Side-chain swaps in a nanobody designed against a RelE family toxin

The target is a type II toxin-antitoxin system RelE family toxin from Desulfovibrionaceae.

Target sequence: MYTIEFTPNARRQLKKAPKDMAVRILAALKQLAEAPYQNTNVKKLVGSDFYRLRVADWRVIYDIYDDKLVITVLEMGHRKEVYR

Starting nanobody binder, numbered sequentially along the chain: QVQLQESGGGLVQAGGSLRLTCALSERIPSYYNMGWFRQPPGKEREFVASLNRRNGKTHYTDSVKGRFTISRDNAENTLYLQMNSLKTEDTAVYYCAAGLAVSDDDTEYIRYWGQGTQVTVSS

In silico complex, binder last:
Amino acid sequence: MYTIEFTPNARRQLKKAPKDMAVRILAALKQLAEAPYQNTNVKKLVGSDFYRLRVADWRVIYDIYDDKLVITVLEMGHRKEVYR
Amino acid sequence: QVQLQESGGGLVQAGGSLRLTCALSERIPSYYNMGWFRQPPGKEREFVASLNRRNGKTHYTDSVKGRFTISRDNAENTLYLQMNSLKTEDTAVYYCAAGLAVSDDDTEYIRYWGQGTQVTVSS
Repeated sequence: MYTIEFTPNARRQLKKAPKDMAVRILAALKQLAEAPYQNTNVKKLVGSDFYRLRVADWRVIYDIYDDKLVITVLEMGHRKEVYR
Repeated sequence: QVQLQESGGGLVQAGGSLRLTCALSERIPSYYNMGWFRQPPGKEREFVASLNRRNGKTHYTDSVKGRFTISRDNAENTLYLQMNSLKTEDTAVYYCAAGLAVSDDDTEYIRYWGQGTQVTVSS
């Protein structure tokens, strides 16, 4: 079972999330930690070493260290359209 | 707030060289990657190159491989794009970018964009 760690950015973002969404994100992260390579909501990000976990309209970006059994949550947020 | 500022653009004859510089106004998370995009006249912005800041790996779009080199100076918080053997097709506004992922398929994870610097390659 992997250990979940949060960067300062990720902790702040989780605290700012709606309460019901924060609960869902934490539940999804617990499931990820139990079976990180058996999750259909995960995508490897092209051009990086990181993965994205989808939780409804939110995206959780993380790194994974198989040798240490650690998942580091880097950032998370609502999928917003980028204004140009 | 974080700002990316490009410099080094200009007018150059085909076959010439330019070196673009991107200066960051503040430190960004160490796990952010950086890269360059460009927007040719009348076309959509396209990926040029990326640098993984954690392991130093680089990626280039096919049309610039062997001619362009992305690099950085960690001490000065600066990203470079050395452009050699320039072609008229390289004419574009060049943008520095930084974020969790910098790739040719998806810009969703880019957090910071520069304002752009014009590169014009005359024949």

All structures and binding outcomes described here are computational predictions, not experimental measurements.

(1) The starting design serves as the first template and receives the swap Y31L in CDR1, where the tyrosine rests against target F50 and L74. The variant is strongly disfavored by the calculation and is dropped. No reliable placement on the target emerges, so the contacts of L31 are unknown. Leucine is hydrophobic but probably cannot replace the reach, flat ring or hydroxyl of tyrosine.

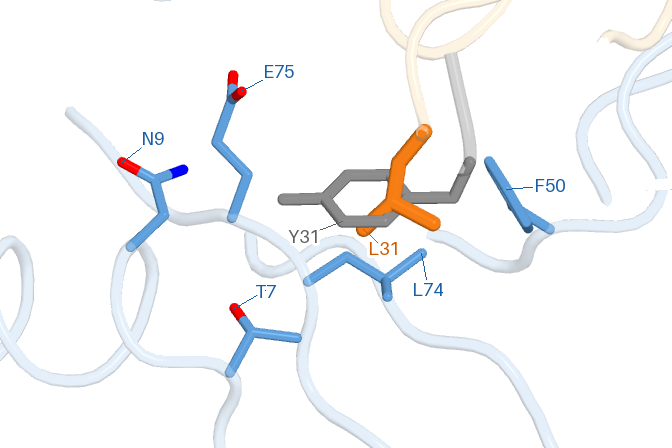
Binder swap Y31L near target T7, N9, F50, L74 and E75, with the old side chain gray, the new one orange and target residues blue. Here and below, any dashes link polar atoms that lie close in one sampled model; the text follows the consensus of the predictions, so the two can differ.

(2) V102F and T107S are combined in CDR3. Binder V102 only grazes target G47, and T107 has no persistent contact. Predicted binding is essentially unchanged, and neither swap is kept. F102 forms a main-chain hydrogen bond with the backbone of target V46, while S107 stays unengaged. Elsewhere, binder Y31, L100 and D106 gain polar contacts with target E75, S48 and K43, respectively, but some packing on target F50 and L74 is lost. These changes may offset one another.

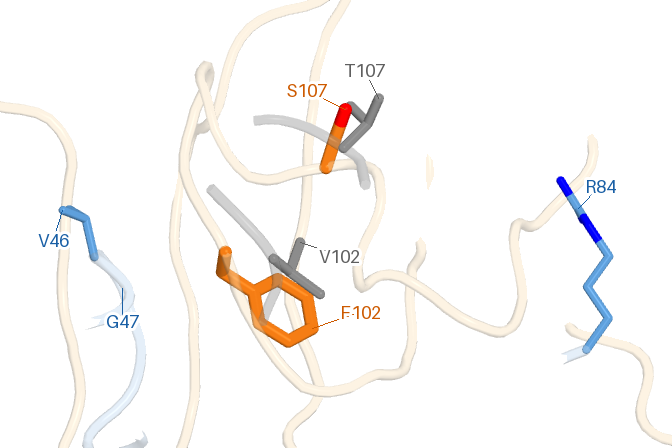
Binder swaps V102F and T107S with target V46, G47 and R84.

(3) This variant pairs E108G with R111S in CDR3. Binder E108 lies at the margin of target R59 and R79, and binder R111 forms a salt bridge with target E75. The calculation shows no clear preference, so the template stands. G108 brushes target R59 and K80, and S111 has no stable partner. Binder Y31 gains a hydrogen bond to target E75, which may compensate for the missing salt bridge.

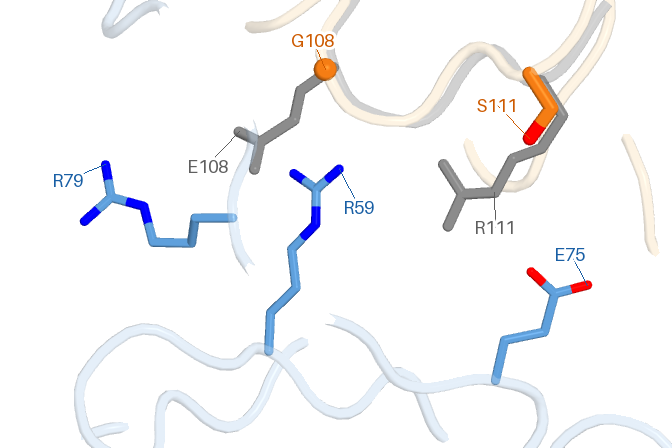
Binder swaps E108G and R111S with target R59, E75 and R79.

(4) R54K changes a CDR2 arginine that lies against target F50, forms a salt bridge with D63 and hydrogen-bonds to Y65. The swap is predicted to stabilize the complex and enters the template. Of these contacts, K54 retains only the salt bridge, while binder Y31 gains a hydrogen bond to target E75. The smaller charged group may fit more easily here, although the local contacts do not explain the gain.

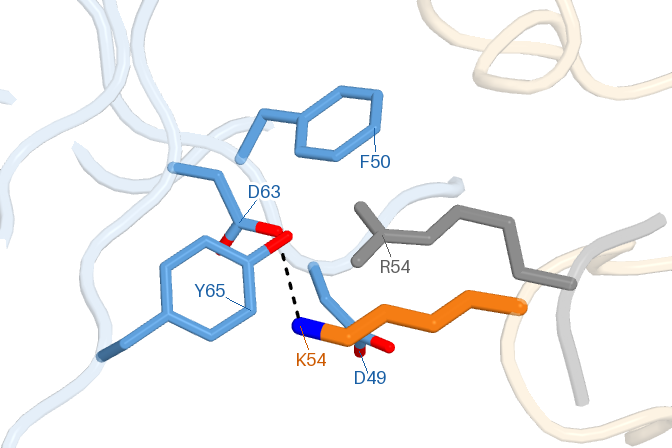
Binder swap R54K beside target D49, F50, D63 and Y65.

(5) Y32D replaces a CDR1 tyrosine that both leans on target E75 and hydrogen-bonds to it. A large predicted loss follows, and Y32 is retained. The variant cannot be positioned with confidence. A likely cause is that aspartate removes the ring and its hydrogen-bond donor while bringing a negative charge near the target carboxylate.

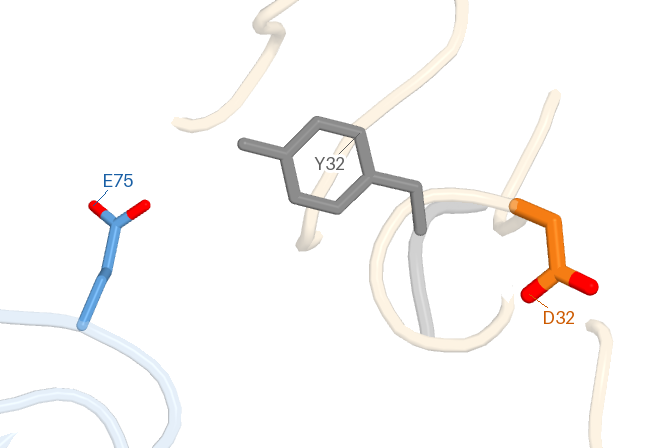
Binder swap Y32D beside target E75.

(6) V102H and E108W are introduced together. In the template, V102 makes a backbone-to-backbone hydrogen bond with target G47, and E108 just reaches target Y83. Predicted binding is much weaker, and both swaps are discarded. The model gives no dependable arrangement of the complex. Either ring could crowd the interface or reshape CDR3, but their effects cannot be separated.

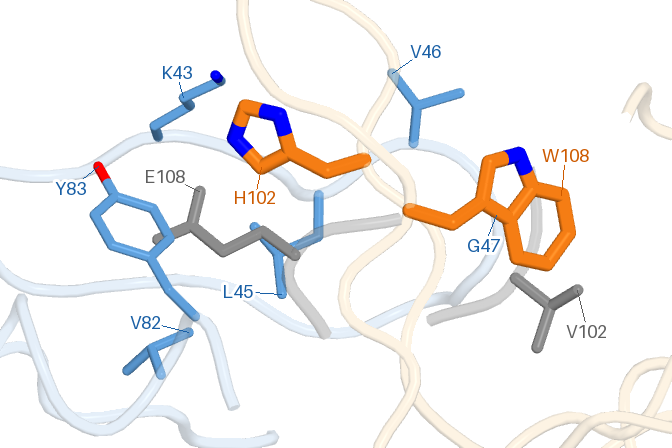
Binder swaps V102H and E108W, overlaid on the template's pose, with target K43, L45, V46, G47, V82 and Y83.

(7) N52Y in CDR2 accompanies V102I in CDR3. Binder N52 hydrogen-bonds to target D49, and V102 pairs through its backbone with target G47. The variant is favored by the calculation and becomes the template. Y52 lies across target G47, S48 and D49 and hydrogen-bonds to the S48 backbone, while I102 preserves the main-chain bond. Binder K54 adds packing against target D63 and Y65, and binder K57 gains a salt bridge to target D49. Broader coverage of the target loop by tyrosine is a plausible reason, though this variant isolates neither swap.

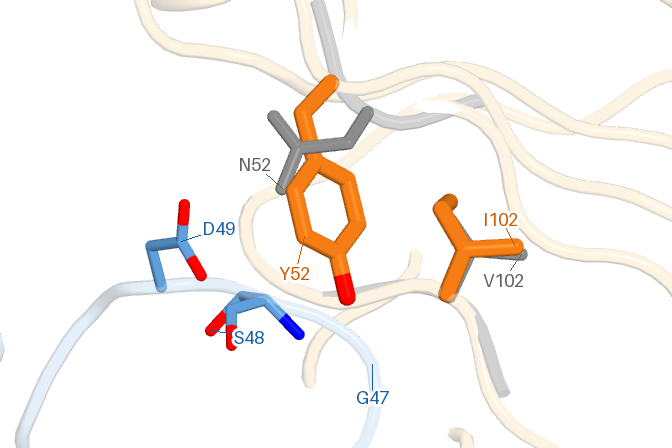
Binder swaps N52Y and V102I along target G47, S48 and D49.

(8) Y52N and K54R restore the starting CDR2 while leaving I102 in place. In the template, Y52 covers target G47 to D49, and K54 contacts target Y65 and pairs with D63. The double swap is predicted to destabilize the complex and is not adopted. N52 and R54 resume their original contacts, binder D106 gains a hydrogen bond to the target V46 backbone, and binder K57 loses its salt bridge. I102 alone thus appears insufficient to sustain the earlier gains.

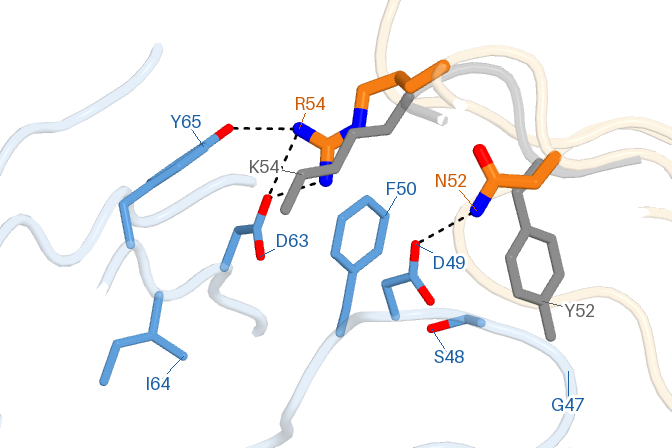
Binder swaps Y52N and K54R with target G47 to F50 and D63 to Y65.

(9) L100Y alters a CDR3 leucine nestled among target F50, I61, L74 and E75. The calculation strongly disfavors it, and leucine stays. Y100 touches the same four residues and adds a hydrogen bond to target E75 and a backbone-mediated one to S48. However, binder Y31 loses its hydrogen bonds to target N9 and E75, along with its packing on E75. The larger ring seems to compete with Y31, so its new bonds may cost more than they contribute.

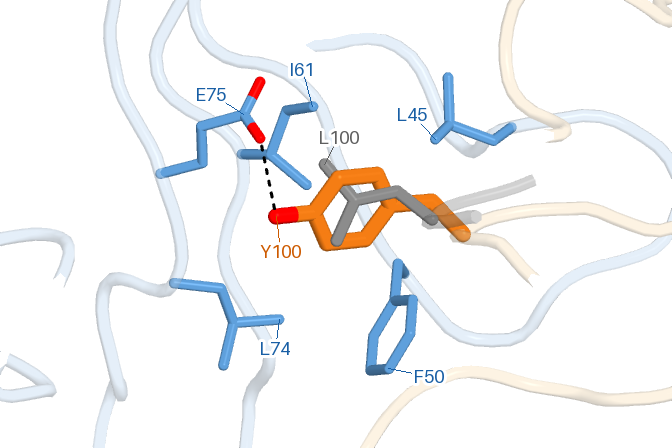
Binder swap L100Y among target L45, F50, I61, L74 and E75.

(10) S103A removes the hydroxyl from a CDR3 serine that sits against target V46 and hydrogen-bonds to its backbone. The predicted effect is neutral, and the template keeps serine. A103 maintains the packing without the hydrogen bond, while binder A101 and Y109 gain contacts with target G47 and V82, respectively. Either the bond contributes little or the added packing makes up for it.

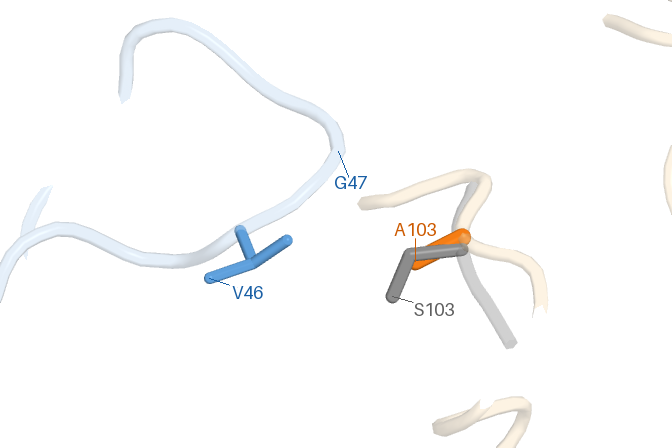
Binder swap S103A near target V46 and G47.

(11) I102F is made alone, at the residue whose main chain bonds to that of target G47. The result is a large predicted loss, so I102 remains. F102 only skims target V46 and G47, and the backbone bond disappears. Binder Y31 and S103 also lose their hydrogen bonds to target E75 and V46, respectively, and binder K54 no longer packs against target D63. Because phenylalanine is tolerated alongside T107S in variant 2, its cost probably depends on context. It may be harder to accommodate once Y52 occupies the same target loop.

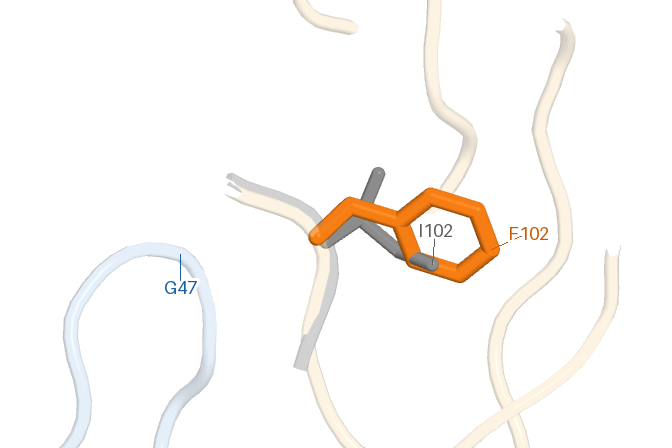
Binder swap I102F beside target G47.

(12) R111E reverses the charge of a CDR3 residue that has no lasting target contact in the current template. Predicted binding is weaker, and the swap is set aside. E111 is equally unengaged, so direct contacts do not explain the result. Longer-range repulsion from target E75 or from the acidic residues of CDR3 itself is one possibility.

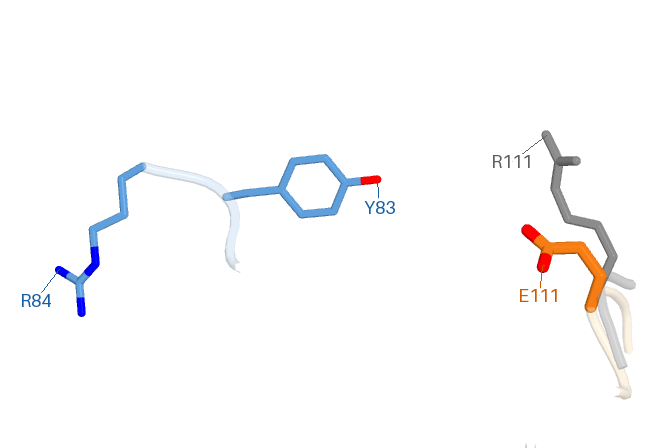
Binder swap R111E with target Y83 and R84.

(13) D106N neutralizes a CDR3 aspartate that lacks a consistent partner on the target. It brings a predicted gain and is carried forward. N106 hydrogen-bonds to the backbone of target V46, and binder A101 settles against target G47, although the salt bridge from binder K57 to target D49 is lost. An amide can donate as well as accept hydrogen bonds and is easier to withdraw from water than a carboxylate, which may suit this stretch of backbone.

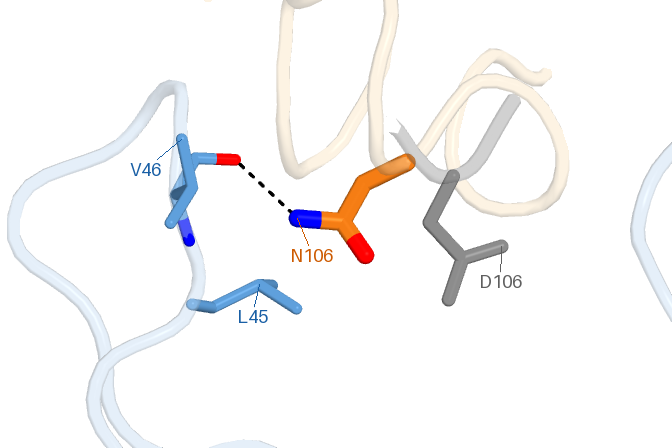
Binder swap D106N near target L45 and V46.

(14) K54R is now tested alone, replacing a lysine that touches target D63 and forms a salt bridge with it. The calculation rates the two designs about equally, and K54 stays. R54 keeps both interactions and also rests on target Y65. Either positive residue appears adequate in this template, so the advantage of lysine in variant 4 is not general. This also points to Y52N as the likelier cause of the loss in variant 8, although the templates differ at position 106.

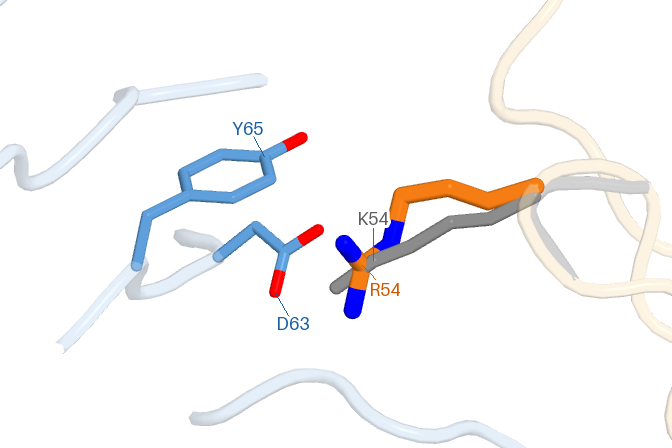
Binder swap K54R beside target D63 and Y65.

(15) R111V shortens an arginine that, in this template, lies against target Y83. Predicted binding is about the same, and the template is unchanged. V111 makes only glancing contact with target Y83 and R84, and binder K57 regains its salt bridge to target D49. Together with variants 3 and 12, this suggests that position 111 accepts neutral side chains more readily than a negative one.

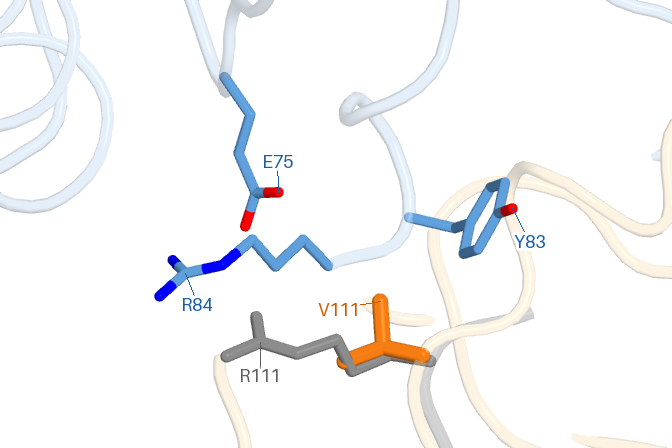
Binder swap R111V with target E75, Y83 and R84.

(16) Y52V replaces the tyrosine that spans target G47, S48 and D49 and hydrogen-bonds to the backbone of the first two. The swap is predicted to destabilize the complex and is not kept. V52 reaches only target S48. Binder S103 and N106 both lose their hydrogen bonds to the target V46 backbone, and binder K54 loses its packing on target D63. Tyrosine therefore seems to support neighboring contacts as well as supplying its own.

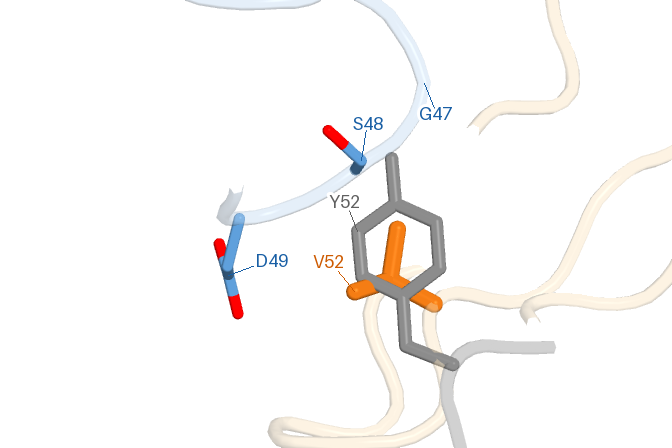
Binder swap Y52V along target G47, S48 and D49.

The best design overall is variant 13, which carries N52Y, R54K, V102I and D106N. Its predicted binding is much stronger than that of the starting design, and its interface is modelled with confidence.

Final sequence: QVQLQESGGGLVQAGGSLRLTCALSERIPSYYNMGWFRQPPGKEREFVASLYRKNGKTHYTDSVKGRFTISRDNAENTLYLQMNSLKTEDTAVYYCAAGLAISDDNTEYIRYWGQGTQVTVSS

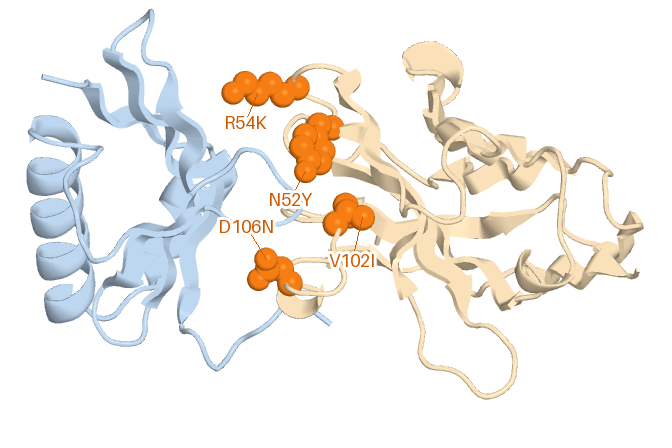
The whole final complex, with the target pale blue, the binder pale orange and the side chains that differ from the start as orange spheres.

Taken together, the predictions favor a binder that engages both the target's strands and its loop from L45 to F50. On the strand side, they favor tyrosines at binder positions 31 and 32, each packing and hydrogen-bonding at target E75, and leucine at 100 against target F50, I61, L74 and E75. Along the loop, they favor tyrosine at binder position 52, asparagine at 106 and an aliphatic residue such as isoleucine at 102, all making hydrogen bonds to the target backbone. Binder position 54 meets target D63 with a positive side chain, and lysine and arginine serve about equally in the final setting. Binder N55, A101 and Y109 also contact the target but are untested, while position 103 tolerates alanine and 111 tolerates valine.

Among binder swaps, the predictions argue against leucine at 31, acidic residues at 32 or 111, smaller side chains at 52, tyrosine at 100, phenylalanine at 102 in the later template, and V102H combined with E108W. An added hydrogen bond appears most useful when it leaves the contacts of the neighboring tyrosines intact.